Side-chain edits in an antibody Fv against a phage gp6-like head-tail connector protein

The target is a phage gp6-like head-tail connector protein from Bacillota, possibly a single domain of it.

Target sequence: MLEEVKDYLRVDGSDDDSQVKGLISAADIYLENAGAVKDYDNNLYKLAVKILVTHWYENRLPVGEVTEEMAFSLRHILLQLKYCYGGDET

Starting Fv, numbered sequentially along each chain: VH: QVQLVQSGAEVKKPGSSVKVSCKASGGTLSRYIISWVRQAPGQGLEWMGGIIPILGTTNYAQKFQGRVTITADESTSTAYMELSSLRSEDTAVYYCARNKKDGPNTPDIWGQGTMVTVSS VL: DIQMTQSPSTLSASVGDRVTITCRASRDGFSIYAWYQQKPGKAPKLLIYLADILQSGVPSRFSGSGSGTEFTLTISSLQPDDFATYYCQQVDEDGLVTFGGGTKVEIK

Predicted structure:
């Protein structure tokens, strides 16, 4: 996950690895608290993590703080992650 | 394998309404976004809206807001799209689609399409 | 709202050609691209989603790429089965879907 997020941020090298790992963990906590299931095999879940980490990394916000604009941008993804995950396929 | 089977072709007069059904066989709709997309003869694809059946939550394209109603019946695994105040430019093939779970609002499994003809 | 243009609208090509189709959004908002193939009288078929992820069962000669406001579908070596119309799709911040105008790939 670290390398995928670094690619999304367009960050080279390892100087920020500790910071980015911490932001990934904060994103997982935020998404789980919002009702998503953590799943690094789910490409939509990974996109949500990348969006959150980018938000905190580029805007230097307190970790875990989600602006009203970011919450709005995530809401349709979160509805899908929460309510369209799993279910009775078989 | 999952199939989406749509209701048959319809011929309608201007000003009337049409309701198209979309039934899942071999699978479920309840935890998927179900999309409705239309295509006028010789034209491109046009997304109309979608529903999350387990919630009943809908989202409509601006162009169709006020004329389209999308519903779902979980007990029969069937989604519906109703378009009111029909005009000749509403003549199109109407598709339902079940969206991918790991992609944002991405139609994946499509019904066969329903031709709706609006003629005076 | 995000505006989309797909180009070219029509493309003539021979079997074995490399084909490139482009979609451009008016801004870099929350645009997330998918690509569809459609043959006459048939429903569309998903080829690529999230800009570059190949749908299961789709031949590897199809690939997606791009970033920001420009995204491309590439067919590395056109096959007879690939003569069809292709559509891009994006999703905006409100979860609204827009399709591109389409690209018809025809036999030269």
């Amino acid at each position: 996950m670290l390398e995928e997020v670094k690619d999304y941020l367009r960050v080279d090298g390892s100087d920020d690895d500790s910071q980015v790992k911490g932001l990934i963990s904060a994103a997982d906590i935020y998404l789980e608290n919002a009702g998503a299931v953590k799943d690094y095999d789910n490409n939509l879940y990974k996109l949500a993590v990348k969006i959150l980490v980018t938000h905190w990394y580029e805007n230097r916000l307190p970790v875990g703080e989600v602006t009203e604009e970011m919450a709005f941008s995530l809401r349709h993804i979160l509805l899908q992650l929460k309510y369209c995950y799993g279910g009775d396929e078989t | 394998q999952v199939q989406l089977v749509q209701s048959g072709a319809e011929v309608k007069k201007p000003g009337s309404s049409v309701k198209v059904s979309c039934k899942a066989s071999g699978g479920t709709l309840s935890r998927y976004i179900i999309s409705w997309v239309r295509q006028a003869p010789g034209q491109g694809l046009e997304w109309m809206g979608g529903i999350i059946p387990i919630l009943g939550t809908t989202n409509y394209a601006q162009k169709f807001q006020g004329r389209v109603t999308i519903t779902a019946d979980e007990s029969t695994s069937t989604a519906y799209m109703e378009l009111s105040s029909l005009r000749s430019e509403d003549t199109a093939v109407y598709y339902c689609a079940r969206n991918k779970k790991d992609g944002p609002n991405t139609p994946d499994i499509w019904g066969q399409g329903t031709m709706v003809t609006v003629s005076s | 709202d995000i505006q989309m243009t797909q180009s070219p609208s029509t493309l003539s090509a021979s079997v074995g050609d490399r084909v490139t189709i482009t979609c451009r959004a008016s801004r870099d908002g929350f645009s997330i691209y998918a690509w569809y193939q459609q043959k006459p009288g048939k429903a569309p078929k998903l080829l690529i989603y999230l800009a570059d992820i190949l749908q299961s069962g789709v031949p590897s000669r199809f690939s997606g790429s791009g970033s920001g406001t420009e995204f491309t579908l590439t067919i590395s070596s056109l096959q007879p089965d690939d003569f069809a119309t292709y559509y891009c799709q994006q999703v905006d911040e409100d979860g609204l879907v827009t399709f591109g105008g389409g690209t018809k790939v025809e036999i030269k």

All structures are modeled, and every effect on binding is a prediction drawn from them, not a measurement.

Variant 1. Heavy D102H shifts predicted binding sharply downward from the starting baseline. In CDR-H3, Asp102 lies against target Asn42, hydrogen bonds to Asn43 and pairs its backbone with that of Leu44. The histidine variant yields no reliable model of the complex, which suggests that the small carboxylate is hard to replace. Asp102 stays.

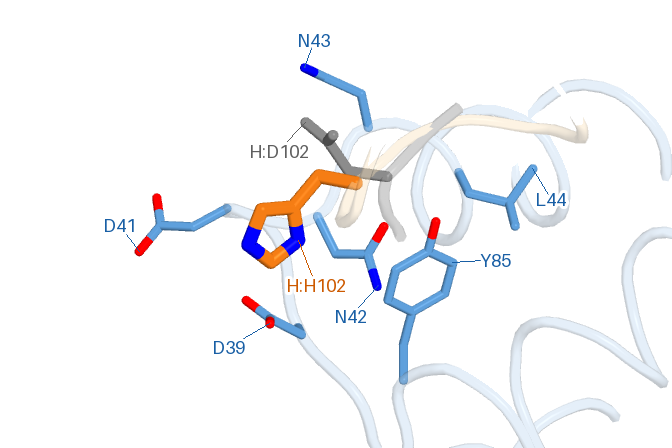
Heavy D102H near target Asn42, Asn43 and Leu44, with the old side chain gray, the new one orange and target residues blue. These views use one predicted model apiece and draw its polar contacts as dashes; only those that persist from model to model count as bonds in the text.

Variant 2. Light G29N is likely beneficial for binding relative to the baseline. Neither glycine nor asparagine at this CDR-L1 position keeps a steady contact with the target, so the contacts do not explain the gain. Asparagine may restrict the loop beside light Phe30. The edit joins the baseline.

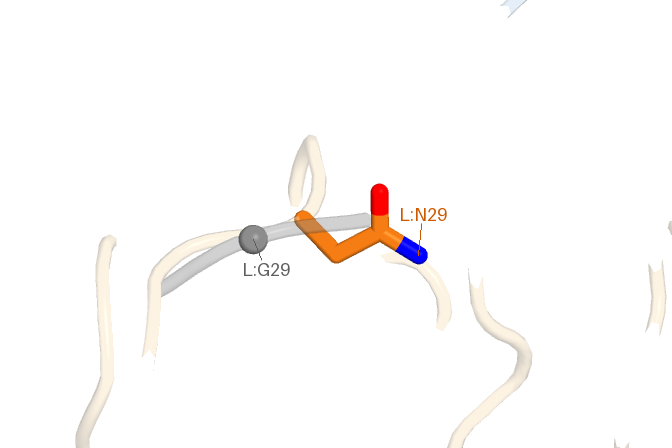
Light G29N, with no target residue close enough to draw.

Variant 3. Computed against the baseline, heavy R31Y is strongly negative for binding. Arg31 in CDR-H1 rests on target Cys84, whereas tyrosine rests on Tyr83. Heavy Leu55 gains contact with target Leu79, but heavy Tyr32 loses its hydrogen bond to Asp88. A rigid ring may suit this edge of the site less well than a flexible, charged chain. Arg31 is retained.

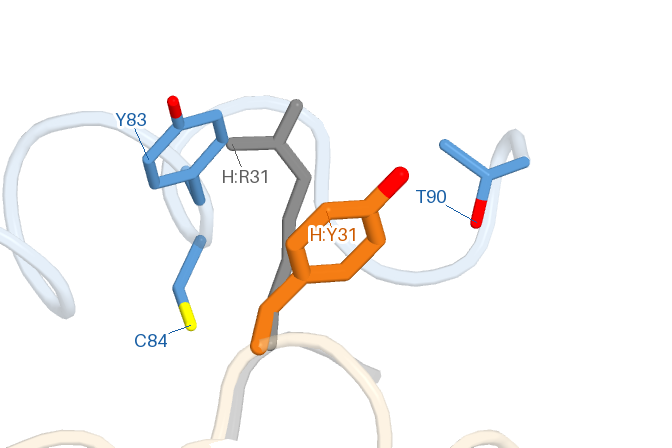
Heavy R31Y near target Tyr83 and Cys84, with the old binder laid onto the new pose.

Variant 4. Relative to the baseline, light F30H seems to disfavor the modeled complex. Phe30 in CDR-L1 packs against target Ile51, while histidine only grazes Ser73. The bond from heavy Tyr32 to target Asp88 also disappears. The smaller, more polar ring is probably a poorer partner for this hydrophobic helix surface, and Phe30 stays.

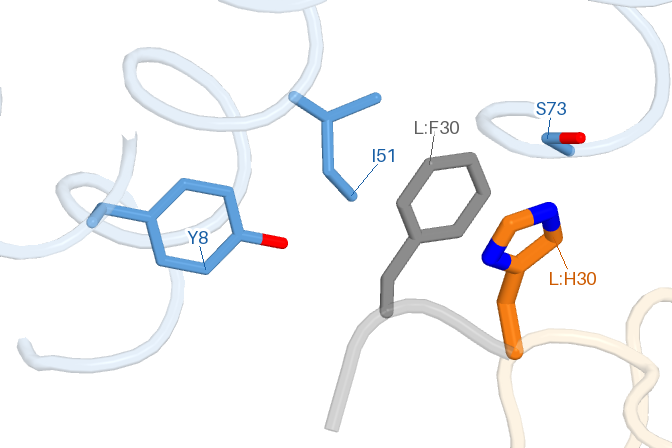
Light F30H near target Tyr8, Ile51 and Ser73.

Variant 5. Heavy P104A is predicted to help binding. Pro104 in CDR-H3 sits against target Leu44, and alanine only brushes Leu44 and Gln80. Elsewhere, light Leu50 reaches Leu44, light Glu93 forms a backbone hydrogen bond with target His76, and heavy Arg31 bonds to the Tyr83 backbone, although heavy Lys100 loses its backbone bond to Gln80. Removing the proline ring may let the surrounding loops settle more closely. Ala104 is carried forward.

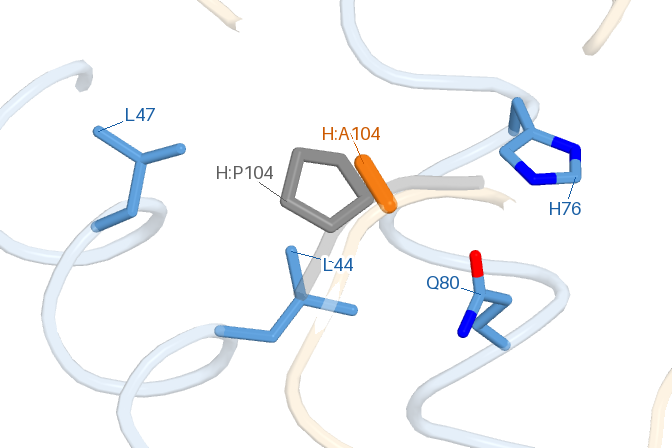
Heavy P104A among target Leu44, Leu47, His76 and Gln80.

Variant 6. Heavy L55K with heavy D102N moves predicted binding downward. In CDR-H2, lysine contacts target Tyr83 as leucine does. Asn102 still touches target Asn42 but lacks the aspartate's hydrogen bonds to Asn43 and Leu44. Their loss is a plausible cause, though this pair does not separate the two edits. Neither is kept.

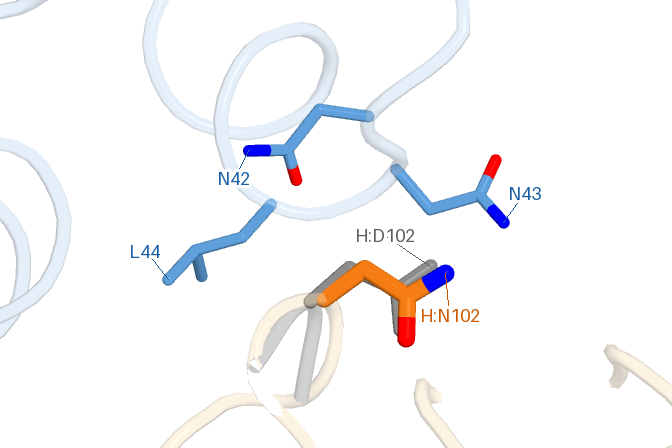
Heavy D102N near target Asn42, Asn43 and Leu44.

Variant 7. Heavy D102L is likely very detrimental to binding compared with the baseline. Leucine spreads across target Asn42, Leu44, Gln80, Leu81, Cys84 and Tyr85 but makes neither of the aspartate's hydrogen bonds. Heavy Gly103 and Asn105 lose their backbone bonds to Gln80, while heavy Ala104 gains one. Broader hydrophobic contact apparently cannot compensate for the disturbed polar network, so Asp102 remains.

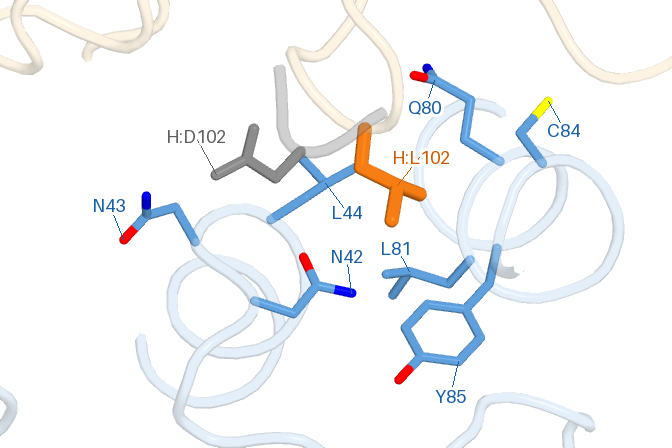
Heavy D102L among target Asn42, Leu44, Gln80, Leu81, Cys84 and Tyr85.

Variant 8. The computed outcome of heavy G103L with light F30V is strongly negative for binding. In the baseline, the Gly103 backbone bonds to target Gln80, and Phe30 covers Ile51, Met70 and Ser73. The variant cannot be placed on the target with confidence. Crowding in CDR-H3, loss of the aromatic ring, or both could be responsible. Both edits are dropped.

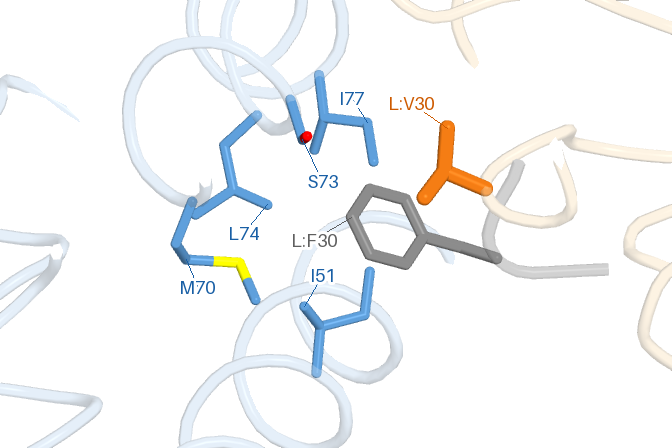
Light F30V near target Ile51, Met70 and Ser73, with the variant laid onto the earlier design's pose.

Variant 9. Relative to the baseline, light E93D seems to leave modeled complex formation about the same. The shorter acid in CDR-L3 keeps the contact with target Ser73 but loses the backbone bond to His76. Heavy Lys100 regains its bond to Gln80, while some packing on Leu44, His76 and Leu79 is lost. These shifts may roughly cancel, and Glu93 stays.

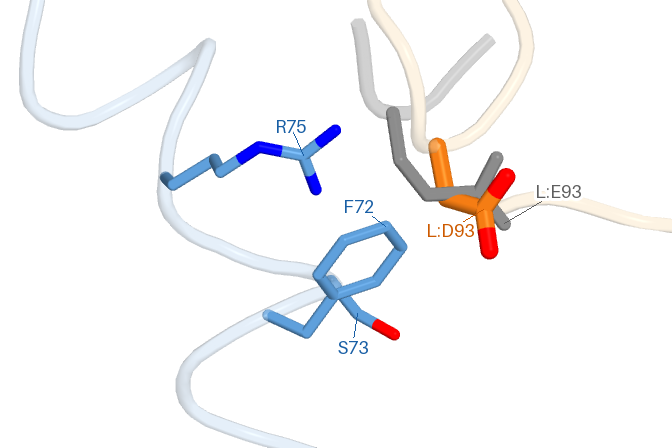
Light E93D near target Phe72, Ser73 and Arg75.

Variant 10. Heavy G103E is expected to hurt binding. Glutamate preserves the glycine's backbone bond to target Gln80 and adds packing and a hydrogen bond at Asn43. Other contacts rearrange, however: heavy Ile52 leaves target Leu79 and Cys84, and heavy Lys101 also leaves Cys84, despite gains at His76 and Gly87. Accommodating a side chain here may shift the binder unfavorably. Gly103 is kept.

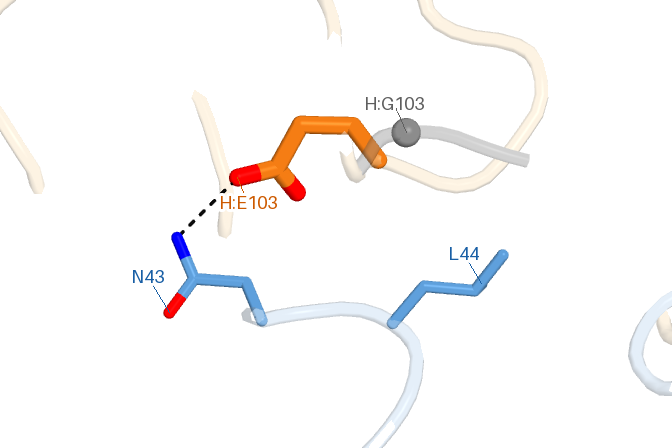
Heavy G103E near target Asn43 and Leu44.

Variant 11. Heavy D102N alone sends predicted binding steeply downward. Asparagine hydrogen bonds to target Asn42 in place of the aspartate's bonds to Asn43 and Leu44, and a backbone bond to Gln80 passes from heavy Gly103 to Ala104. Since the two side chains are similar in size, the carboxylate itself appears to matter. This edit could account for the decline in variant 6, although that decline is smaller. The baseline is unchanged.

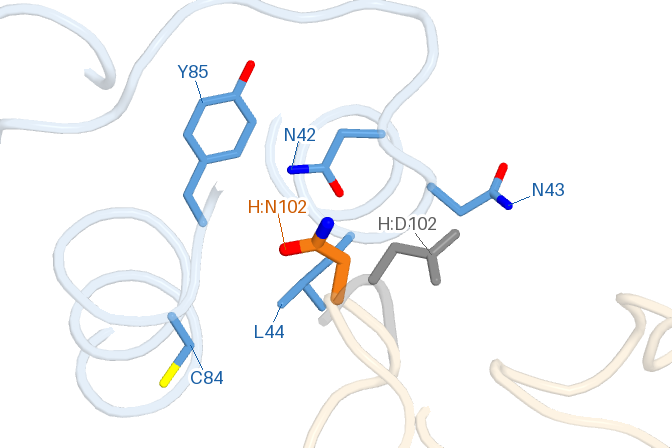
Heavy D102N near target Asn42, Asn43, Leu44, Cys84 and Tyr85.

Variant 12. Heavy Y32Q with heavy L55F is likely highly detrimental to binding. Tyr32 in CDR-H1 lightly touches target Cys84, Asp88 and Glu89, and glutamine retains only the touch on Cys84. Phe55 meets Tyr83 as leucine does. Heavy Ile33 loses contact with target Gln80, and heavy Lys101 loses its bond to the Gly86 backbone. New bonds to Gln80 and Asn43 apparently do not compensate. The cost cannot be assigned to either edit, and neither is adopted.

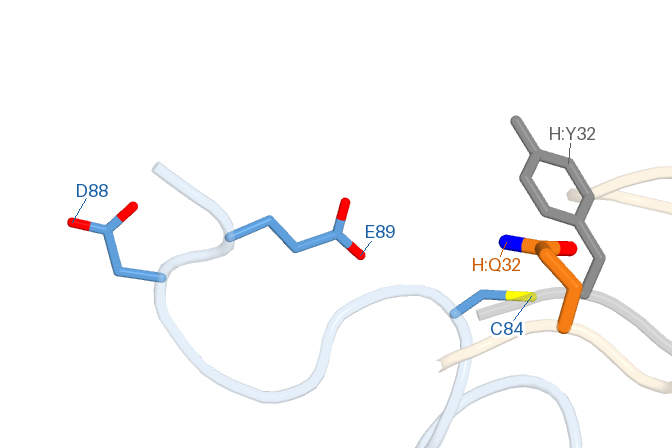
Heavy Y32Q near target Cys84, Asp88 and Glu89.

Variant 13. Computed against the baseline, heavy K100T with heavy A104L is negative for binding. Threonine, like lysine, makes only slight contact with target Gln80. Leu104 packs against Leu44, His76, Ile77 and Gln80, far more extensively than alanine, but heavy Lys101 loses its hold on Cys84 and Gly86. Extra bulk may displace the loop, which would fit the preference for alanine over proline, although the threonine could also contribute. Both edits are set aside.

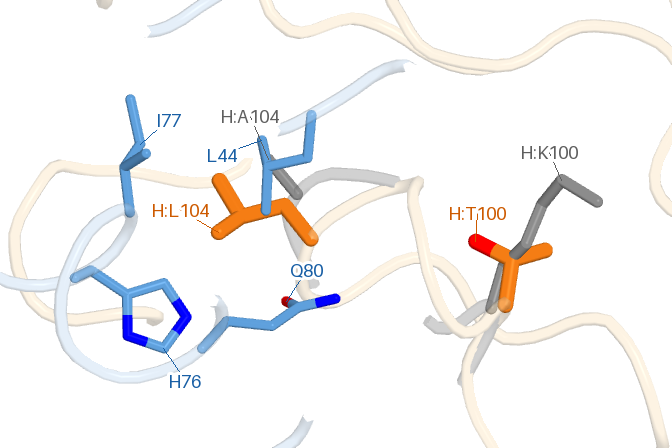
Heavy A104L and K100T near target Leu44, His76, Ile77 and Gln80.

Variant 14. Heavy K101R seems to leave modeled complex formation essentially unaffected. Arginine keeps the lysine's contact with target Cys84 and its bond to the Gly86 backbone, adding packing on Tyr85 and Gly86 and a salt bridge to Glu89. The additions bring no clear benefit, perhaps because the end of the target chain is mobile and exposed to solvent. Lys101 stays.

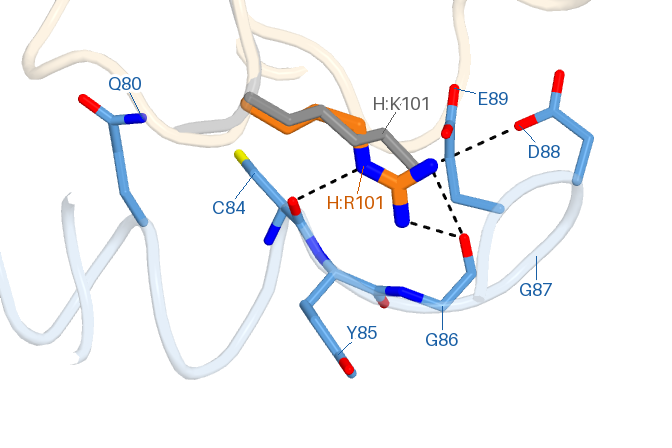
Heavy K101R near target Cys84, Tyr85, Gly86 and Glu89.

Variant 15. Heavy L55F with heavy G103S is predicted to hurt binding considerably. Phe55 again preserves the contact with target Tyr83. Ser103 lacks the glycine's backbone bond to Gln80 and only skims Leu44 and Gln80. Heavy Lys101 loses contact with target Cys84, and light Ile32 with Leu47. The result fits a need for glycine at 103, but L55F also appears in variant 12 and may share the cost. Neither edit is retained.

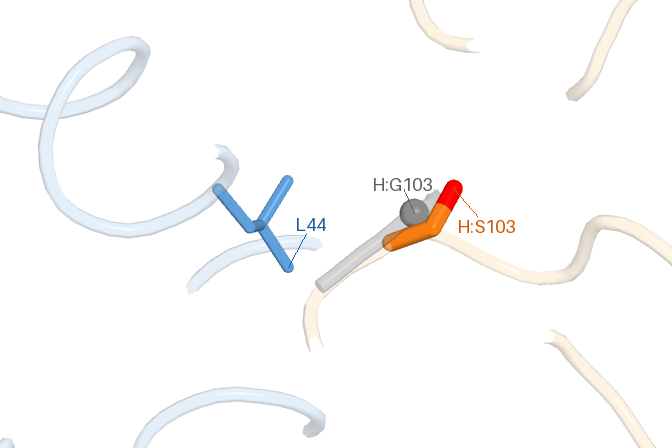
Heavy G103S beside target Leu44.

Variant 16. For heavy D102F with light I53Q, the predicted direction of binding is downward. Phenylalanine covers the same target residues as leucine in variant 7, again without the aspartate's bonds to Asn43 and Leu44, and heavy Gly103 loses its bond to Gln80. In CDR-L2, Gln53 keeps the isoleucine's contact with target Asn43 and adds a hydrogen bond. That bond might soften the loss, but it is not tested alone. The baseline stands.

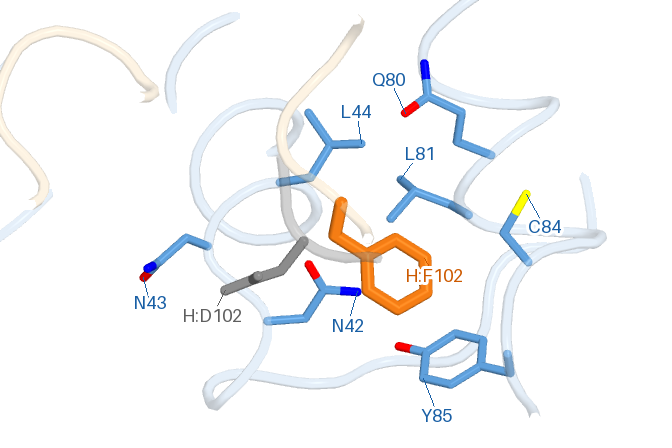
Heavy D102F among target Asn42, Leu44, Gln80, Leu81, Cys84 and Tyr85.

Variant 17. Heavy I54T with light D92A is likely beneficial for binding. Before and after editing, heavy position 54 in CDR-H2 only grazes target Tyr83, and light position 92 in CDR-L3 only grazes His76. Heavy Lys100 regains its backbone bond to Gln80 and light Asp94 meets Phe72, while heavy Arg31 loses its bond to Tyr83 and heavy Ile52 leaves Leu79 and Cys84. These exchanges do not clearly explain the gain, and neither edit can be credited alone. Both enter the baseline.

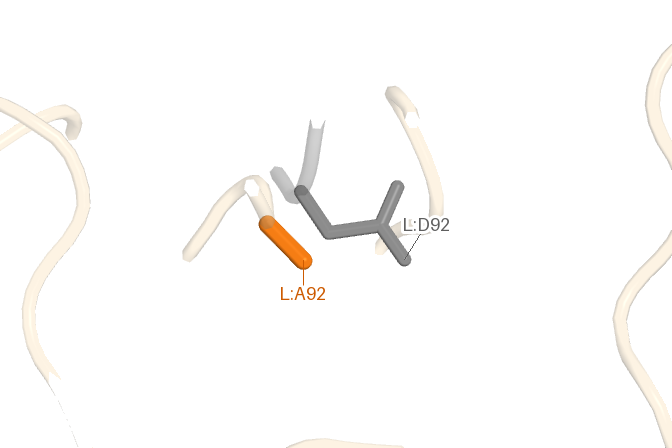
Light D92A, with no target residue close enough to draw.

Variant 18. Heavy D102L with light Y49K has a strongly negative computed outcome. In the baseline, Asp102 and the framework residue Tyr49 both hydrogen bond to target Asn43. With both replaced, no dependable pose emerges. D102L is already costly alone, so the contribution of Y49K is unknown. Both edits are discarded.

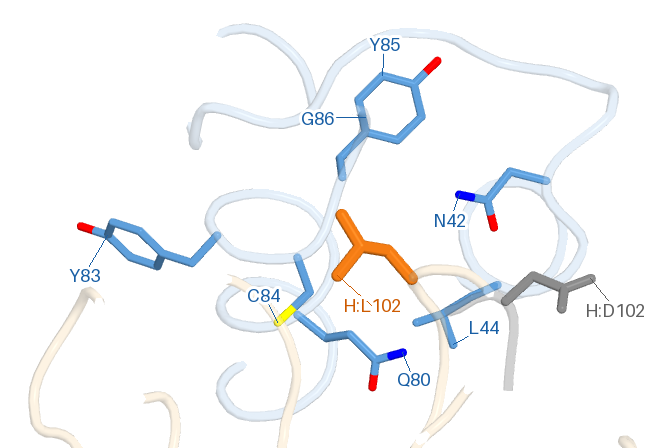
Heavy D102L near target Asn42, Leu44, Gln80 and Cys84, with the variant laid onto the earlier design's pose.

The best design overall is variant 17, which carries heavy I54T and P104A with light G29N and D92A. Its interface is modeled with confidence, and it is predicted to bind far better than the starting Fv.

Final Fv: VH: QVQLVQSGAEVKKPGSSVKVSCKASGGTLSRYIISWVRQAPGQGLEWMGGIIPTLGTTNYAQKFQGRVTITADESTSTAYMELSSLRSEDTAVYYCARNKKDGANTPDIWGQGTMVTVSS VL: DIQMTQSPSTLSASVGDRVTITCRASRDNFSIYAWYQQKPGKAPKLLIYLADILQSGVPSRFSGSGSGTEFTLTISSLQPDDFATYYCQQVAEDGLVTFGGGTKVEIK

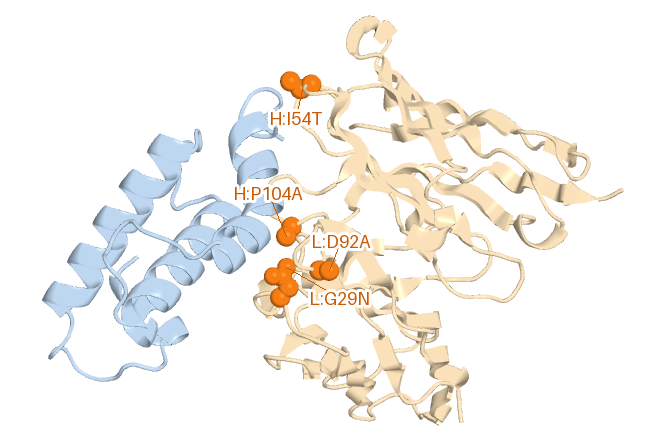
The whole final complex, with the target pale blue, the binder pale orange and side chains that differ from the start as orange spheres.

The predictions favor a binder built around polar contacts from CDR-H3. Heavy Asp102 engages target Asn42, Asn43 and Leu44, with light Tyr49, Leu50 and Ile53 also gathered around Asn43. The backbones of heavy Lys100, Lys101, Gly103 and Asn105 bond to target Gln80. This loop does best with aspartate at 102, glycine at 103 and a small residue such as alanine at 104, while lysine and arginine serve about equally at 101.

On one flank, the predictions favor a large nonpolar ring at light 30, against target Ile51, Met70, Ser73 and Ile77, with either acid tolerated at light 93. On the other, they favor arginine over tyrosine at heavy 31, beside target Cys84 and Tyr85. Heavy Tyr32 and Leu55, which meet target Asp88 and Tyr83, are best retained, though they are edited only in pairs.

The models argue against replacing heavy Asp102, adding bulk at heavy 103 or 104, and putting a smaller or more polar residue at light 30. Extra packing is not rewarded when it disturbs the hydrogen bonds of CDR-H3, and the predicted gains all come from edits whose new side chains touch the target lightly or not at all.